# Fitting a helical minibinder to an LPP20-like protein

Our target was a lipoprotein LPP20-like domain-containing protein from Oceanospirillum: MKKHLLSTAALTSVLVLGLSACSSTPEEEQVAVPTYPSWIDKPVVADGIAESACVSSSGNMTLDKKRATANARAMIAQSIESRIKAMDKTYQRVTESEQEMTSGSTFESVSKQVTEQNLRGTKVLESGYFKINDKNQYCVMVGFGQQETKAIFDNAMNAAKAEMSPTSERAMYEEFRAYKAQQEMEESLR

Our starting point was this 65-residue minibinder: NSSPPPLGNPPIIEIIILTIQIYILERRIEKLEKSGDNSEEKEERIEKYKRAKRRLRRELRELLN

Here is the predicted structure of the unmutated complex.
Amino acid sequence: MKKHLLSTAALTSVLVLGLSACSSTPEEEQVAVPTYPSWIDKPVVADGIAESACVSSSGNMTLDKKRATANARAMIAQSIESRIKAMDKTYQRVTESEQEMTSGSTFESVSKQVTEQNLRGTKVLESGYFKINDKNQYCVMVGFGQQETKAIFDNAMNAAKAEMSPTSERAMYEEFRAYKAQQEMEESLR
Amino acid sequence: NSSPPPLGNPPIIEIIILTIQIYILERRIEKLEKSGDNSEEKEERIEKYKRAKRRLRRELRELLN
């Protein structure tokens, strides 16, 4: 007689302790039961930005969480960058200038600062192991809410104000004065 | 399996960017208006920036709705 190996047949019976107790509901036989929560496919957070990512199970939850978190944060960064670029194209269109009033260094500085601040300010909001397409995966949703979104706005506005500093204003004014003086000289040669 | 976020994610990035774009246009208009003579080139640029600002303000209002 095997001591704990009845447990394997009975591991089904003893894990049936777990499985029978867990599988006492017939709903497990229903079709169309989702195998994963909706935040994996449709990440959303109130008054904020969220993205999700999954990685294949490695057998090490700490590693899986770190990898999935990094991937989800990268997706936030890509989403922000894509939106900023789309708005930069809108700006070029409405200013009727492809070169003169492009995003220039001002928007590039704002974009970089917003992306860096968002990555540092995002938190893991949801996480866990799920079976997706017959694979065990570790999934996370990262994001930030209203307070972090306000911080992004404040930092971006401060960066825009710094790009419009008195030093930049003086250089632009001096360039305009030089242009005007050149025009006056050309007119006097007539 | 990727899908765009539902409408529950407000267009926060777009609102932020539009606000900054409008701020930049206001500052550039102000500097041009202070900068001396009324050359035709300067007046044309001011009008372009004013049109762009009105367009962006309209888009911002539509998002804030």
């Amino acid at each position: 007689m095997k001591k704990h190996l009845l447990s394997t047949a009975a591991l089904t019976s003893v894990l049936v302790l777990g499985l029978s107790a867990c599988s006492s509901t017939p709903e497990e036989e229903q079709v169309a039961v989702p195998t994963y929560p909706s935040w994996i496919d449709k990440p959303v957070v109130a008054d904020g930005i969220a993205e999700s990512a999954c990685v294949s199970s490695s057998g090490n939850m700490t590693l899986d969480k770190k990898r999935a978190t990094a991937n989800a944060r990268a997706m936030i960064a890509q989403s922000i960058e894509s939106r900023i670029k789309a708005m930069d194209k809108t700006y070029q269109r409405v200013t009727e200038s492809e070169q003169e009033m492009t995003s220039g260094s001002t928007f590039e500085s704002v974009s970089k600062q917003v992306t860096e601040q968002n990555l540092r300010g995002t938190k893991v909001l949801e996480s866990g192991y799920f079976k997706i397409n017959d694979k065990n995966q570790y999934c996370v949703m990262v994001g930030f809410g209203q307070q972090e979104t306000k911080a992004i706005f404040d930092n971006a506005m401060n960066a825009a104000k710094a790009e419009m500093s008195p030093t930049s204003e003086r250089a632009m004014y001096e360039e305009f004065r030089a242009y005007k003086a050149q025009q006056e000289m050309e007119e006097s040669l007539r | 399996n990727s899908s765009p976020p539902p409408l529950g994610n407000p267009p926060i990035i777009e609102i932020i960017i539009l606000t900054i774009q409008i701020y930049i246009l206001e500052r550039r208009i102000e500097k041009l208006e202070k900068s001396g003579d009324n050359s035709e080139e300067k007046e044309e640029r001011i009008e372009k920036y004013k049109r762009a600002k009105r367009r962006l303000r309209r888009e911002l209002r539509e998002l804030l709705n």

The site was mostly helical. The binder's first helix lay against hydrophobic target residues, including Ile49, Met87, Phe107 and Phe153, while its second helix met target Val94, Thr95 and Glu96. Every structure here was predicted, and every effect on binding was judged from the modelled interface, not measured. Each trial swapped binder residues in the best design so far, the parent sequence.

## Pro4→Ser, Pro10→Arg and Gln21→Glu

In the binder's opening loop, Pro4 had no lasting target contact and Pro10 grazed target Gly48. Gln21, in the first helix, hydrogen-bonded to the target's Met87 backbone and rested against Tyr91 and Phe107.

Together, the swaps were predicted to improve binding, and they entered the parent sequence. The binder shifted, and Glu21 hydrogen-bonded to target Tyr91 and Thr106, while Ser4 stayed free and Arg10 made only glancing contacts. A carboxylate suits those hydroxyl groups, which may explain the gain, though no swap was tested alone.

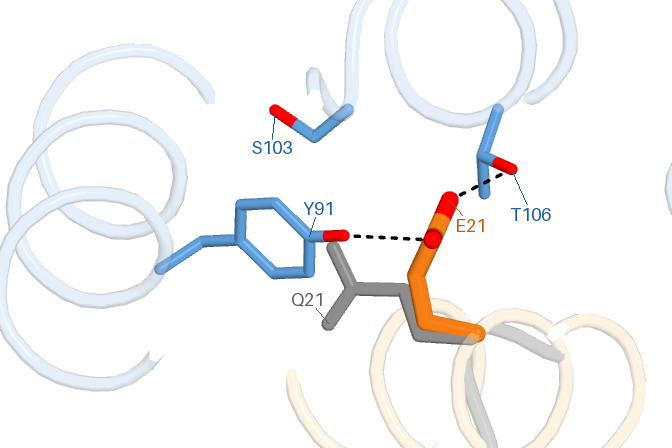
Gln21→Glu near target Tyr91, Ser103 and Thr106, with the old binder overlaid on the new pose (old side chain gray, new orange, target blue). Dashes in these pictures mark polar contacts in a single prediction; the discussion ignores those that don't recur across predictions.

## Ile13→Arg

Ile13, early in the first helix, sat against target Ile49 and Arg83. The calculation strongly disfavored arginine, and the swap was dropped. The binder could no longer be placed reliably. Plausibly, a long, positive side chain fitted poorly between a hydrophobic residue and another arginine.

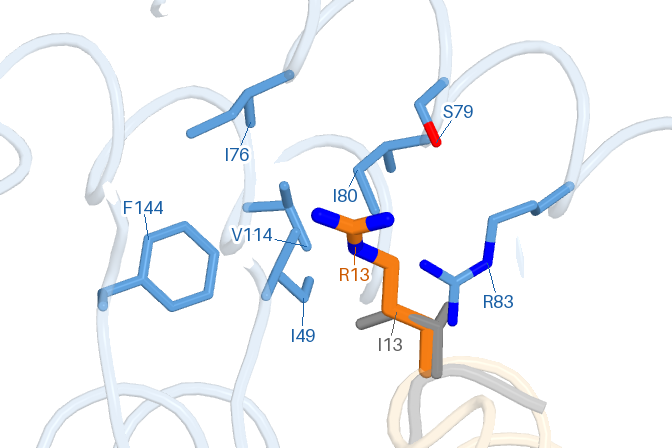
Ile13→Arg overlaid on the earlier pose, near target Ile49, Ile80, Arg83 and Val114.

## Glu14→Asp, Leu18→Ile and Leu64→Pro

In the first helix, Glu14 formed a salt bridge with target Arg83, and both it and Leu18 touched target Met87. Leu64, late in the second helix, met target Tyr179.

This set was predicted to impair binding severely and was discarded. No dependable pose emerged. A shorter acid might have lost the salt bridge, or proline might have disturbed the helix, but the effects could not be separated.

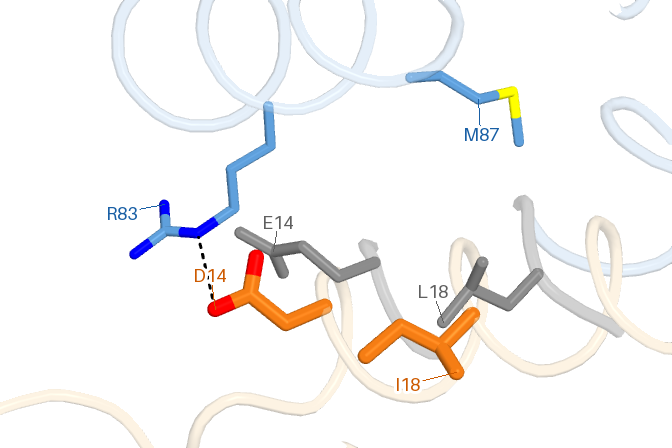
Glu14→Asp and Leu18→Ile beside target Arg83 and Met87.

## Ile17→Ala

Ile17 reached from the first helix to target Met87, Phe107 and Val110. Alanine was heavily disfavored by the calculation, so isoleucine stayed. The remaining methyl group only brushed target Thr106 and Val110, suggesting that this hydrophobic patch needed a larger side chain to fill it.

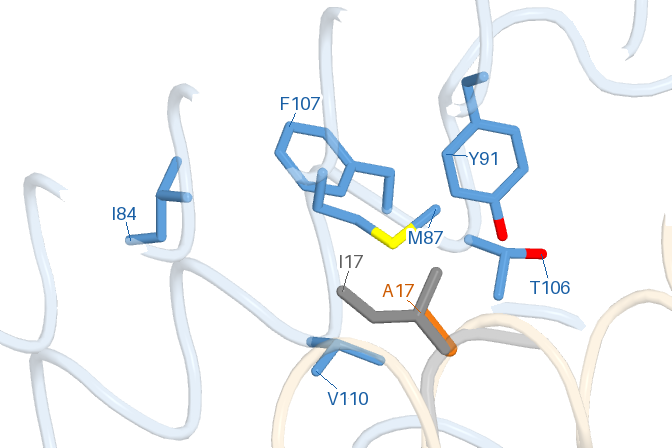
Ile17→Ala among target Met87, Thr106, Phe107 and Val110.

## Gly8→Tyr and Arg55→Val

Gly8, in the loop, skimmed target Val44 through Ala46. Arg55, in the second helix, lay against target Val94, hydrogen-bonded to its backbone and formed a salt bridge with target Glu96.

Predicted binding hardly changed, and the parent sequence stood. Tyr8 leaned on target Val44, while Val55 kept only the packing against target Val94. Either arginine's polar contacts mattered little, or the tyrosine made up for them.

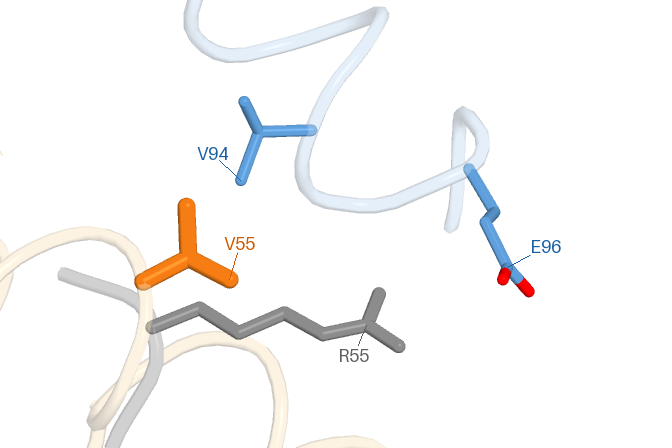
Arg55→Val beside target Val94 and Glu96.

## Ile13→Asp and Ala52→Ser

Ile13 contacted target Ile49 and Arg83, and Ala52, in the second helix, touched target Thr95 and Met101. The pair was predicted to impair binding greatly and was set aside. The binder's placement became uncertain. Burying a charge at position 13 was a likely cause, although serine may have contributed.

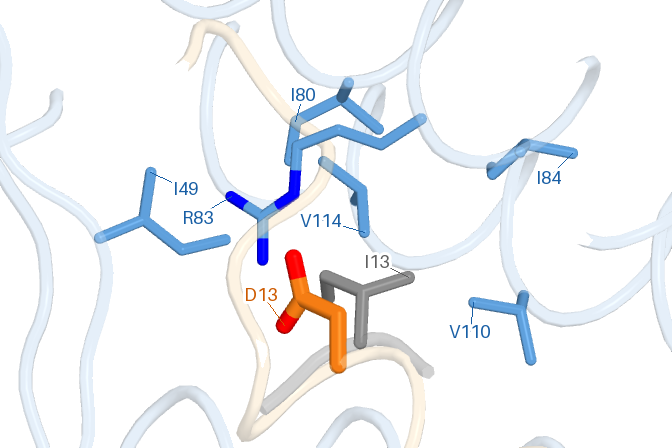
Ile13→Asp overlaid on the earlier pose, near target Ile49, Ile80 and Arg83.

## Ile16→Tyr and Lys48→Leu

Ile16, in the first helix, nestled against target Phe153 and Phe176. Lys48, in the second, formed a salt bridge with target Glu98.

The calculation strongly disfavored the combination, and neither swap was kept. In a shifted pose, Tyr16 met target Thr149 and Phe153, and Leu48 met target Thr95 and Glu96. The salt bridge vanished, as did binder Glu21's hydrogen bond to target Tyr91. Tyrosine's bulk, the lost charge or both may have displaced the binder.

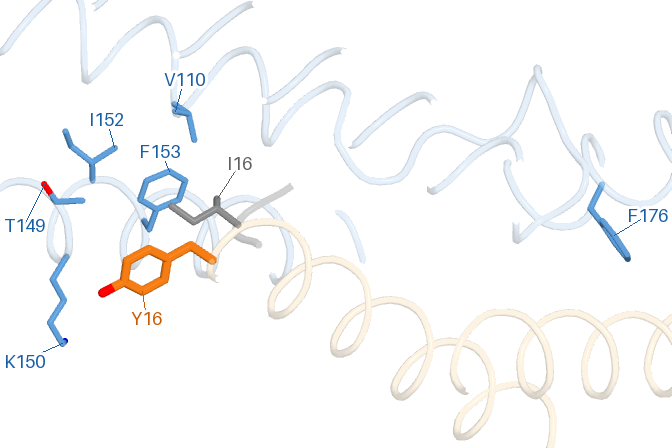
Ile16→Tyr near target Thr149, Phe153 and Phe176.

## Ile24→Lys

Farther along the first helix, Ile24 rested on target Ala160. Lysine was predicted to improve binding and joined the parent sequence. It packed against target Ala160 and Met164, hydrogen-bonded to Ser105 and Thr106, and formed a salt bridge with Glu163. This mixed surface apparently suited both parts of lysine, the hydrocarbon stem and the charged tip.

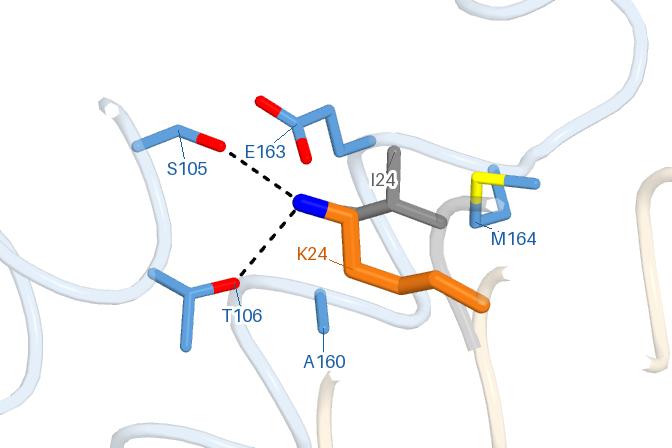
Ile24→Lys among target Ser105, Thr106, Ala160, Glu163 and Met164.

## Asn9→Asp, Glu21→Asp and Tyr49→Ile

Asn9, in the loop, hydrogen-bonded to the target backbone at Pro43, Val45 and Ala50. Glu21 bonded to target Tyr91 and Thr106, and Tyr49, in the second helix, touched target Met101.

These swaps were sharply disfavored by the calculation and went no further. The pose moved, yet Asp21 kept those hydrogen bonds and Ile49 still reached target Met101. Asp9 merely grazed target Val44. Aspartate lacks asparagine's amide donor, so losing the backbone bonds was one plausible cause.

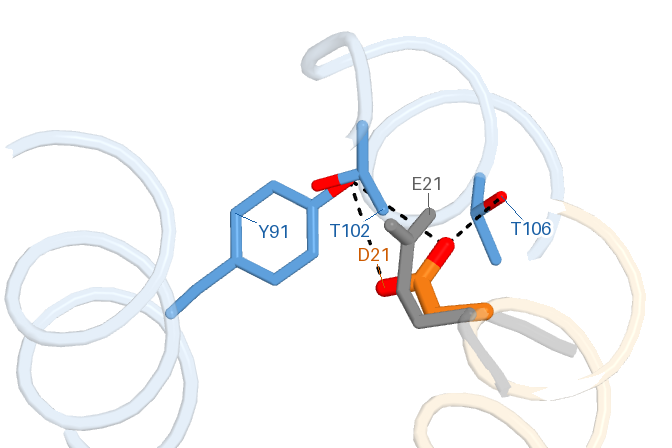
Glu21→Asp near target Tyr91, Thr102 and Thr106, with the old binder overlaid on the new pose.

## Ile13→Val and Leu18→Pro

By now, Ile13 sat among target Ile49, Ile80, Arg83 and Val114, while Leu18 still met target Met87. Changing both was predicted to impair binding badly, so the parent sequence remained. No trustworthy pose was found. Proline may have broken the first helix, though valine's smaller size could also have mattered.

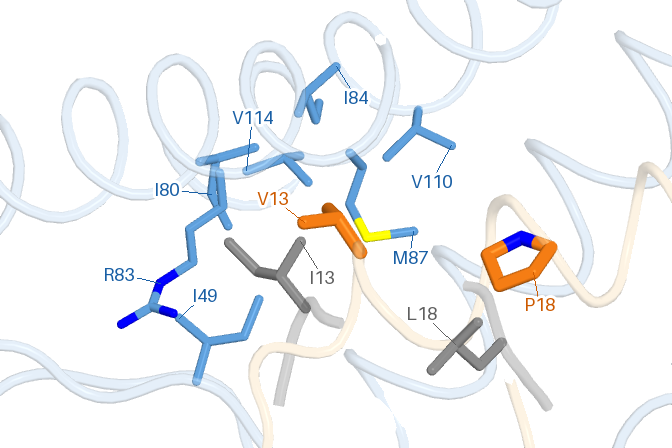
Ile13→Val and Leu18→Pro near target Ile49, Ile80, Arg83 and Met87.

## Leu18→Val

Here Leu18, the neighbor of target Met87, changed alone. The calculation was essentially indifferent, and leucine was retained. Val18 scarcely reached Met87, while binder Ile20 gained packing and Ile12 and Ile13 lost some. Close packing at position 18 seemed dispensable.

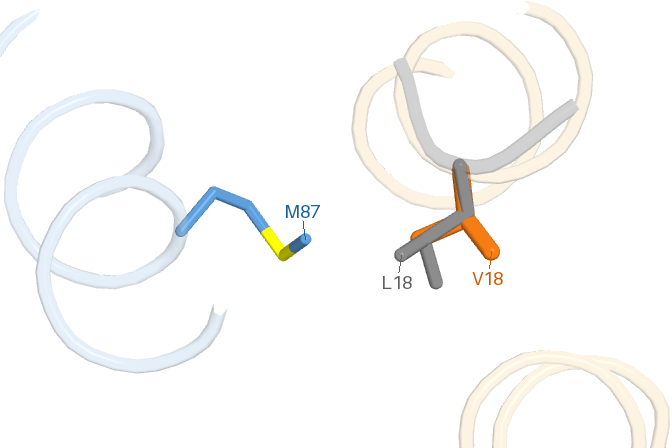
Leu18→Val beside target Met87.

## Ile13→Asp and Arg55→Gly

Ile13 occupied its cluster around target Ile49 and Ile80, and Arg55 engaged target Val94 and Glu96. The calculation heavily disfavored this pair, which was discarded. There was no reliable pose to inspect. Charge at position 13 was again a suspect, but glycine could also have loosened the second helix.

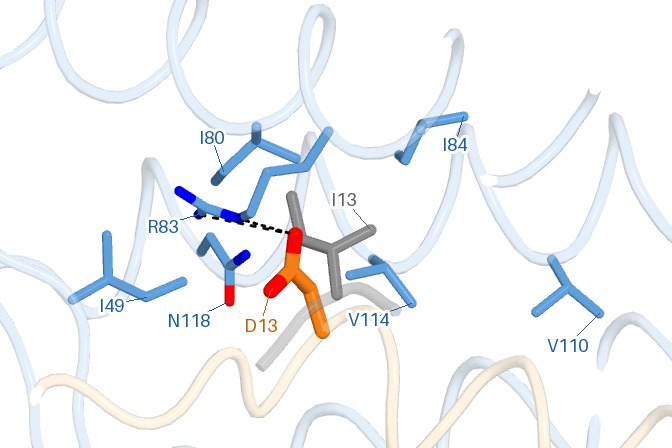
Ile13→Asp among target Ile49, Ile80, Arg83 and Val114.

## Ile17→Val, Lys24→Ser and Arg55→Met

Ile17 touched target Met87, Phe107 and Val110. Lys24 bonded to target Ser105, Thr106 and Glu163, and Arg55 to target Val94 and Glu96.

The three swaps were predicted to impair binding substantially, and none survived. The binder's position was left unresolved. Reduced packing and lost salt bridges may have added up, but no single swap could be blamed.

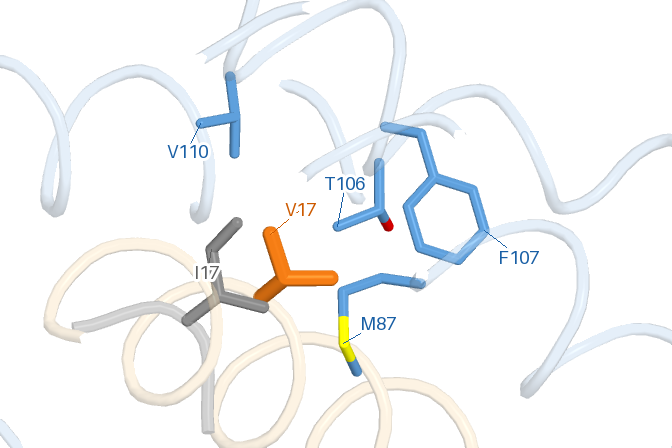
Ile17→Val near target Met87, Thr106, Phe107 and Val110.

## Arg28→Lys and Lys31→Phe

Late in the first helix, Arg28 only skimmed target Glu100 and Met164, while Lys31 formed a salt bridge with target Glu169.

The calculation favored this pair, and both entered the parent sequence. Lys28 hydrogen-bonded to target Thr102 and packed against it and Met164, while Phe31 settled on target Met172. Aromatic rings pack well against methionine, so the added contacts may have outweighed the lost salt bridge. The credit belonged to the pair.

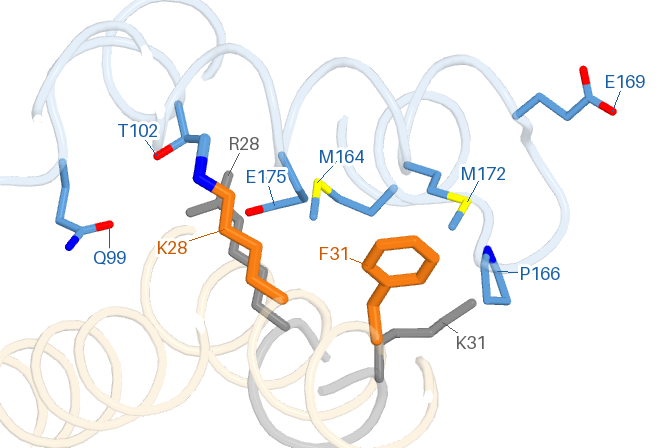
Arg28→Lys and Lys31→Phe near target Thr102, Met164, Glu169 and Met172.

## Leu7→Thr and Ala52→Gly

Leu7, in the loop, had no stable target partner, and Ala52 rested on target Thr95. Binding was predicted to stay about the same, so neither swap was adopted. Thr7 remained free, and Gly52 just brushed target Val94 and Thr95. New contacts, including those between binder Lys48 and target Glu96, may have offset losses elsewhere.

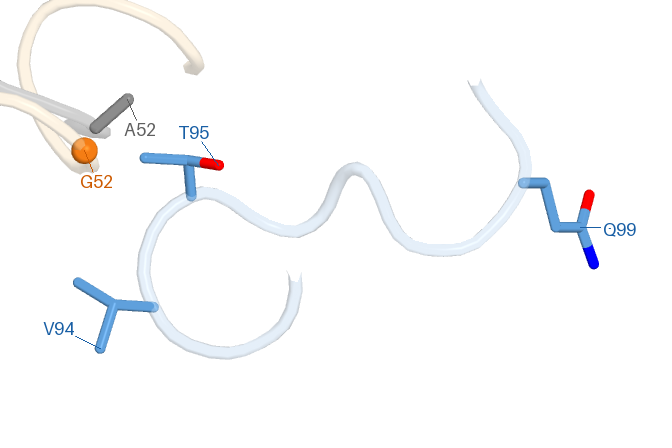
Ala52→Gly near target Val94, Thr95 and Gln99.

## What this target wanted from a binder

The best design carried Pro4→Ser, Pro10→Arg, Gln21→Glu, Ile24→Lys, Arg28→Lys and Lys31→Phe: NSSSPPLGNRPIIEIIILTIEIYKLERKIEFLEKSGDNSEEKEERIEKYKRAKRRLRRELRELLN

The calculation favored it far above the starting design, and its interface was modelled with confidence.

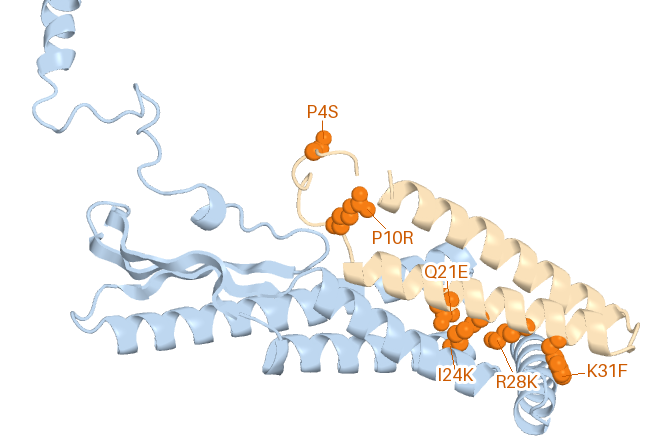
The final complex, with the target pale blue, the binder pale orange and the changed side chains as orange spheres.

The predictions favored an aliphatic core on the binder's first helix, with Ile13 against target Ile49, Ile80 and Val114, Ile16 against Phe153, and Ile17 against Met87, Phe107 and Val110. Farther along, they favored polar side chains with matching partners: Glu21 for the hydroxyls of target Tyr91 and Thr106 and, most clearly, Lys24 for target Ser105, Thr106 and Glu163. Lys28 and Phe31 together engaged target Thr102, Met164 and Met172.

Binder Asn9's backbone hydrogen bonds and Glu14's salt bridge to target Arg83 looked worth keeping, though that evidence came from combined swaps. Positions 18, 52 and 55 each tolerated a smaller residue in one trial. The predictions argued most directly against charge at position 13 and against shrinking Ile17 to alanine. Less directly, they warned against tyrosine at position 16 and proline within the helices.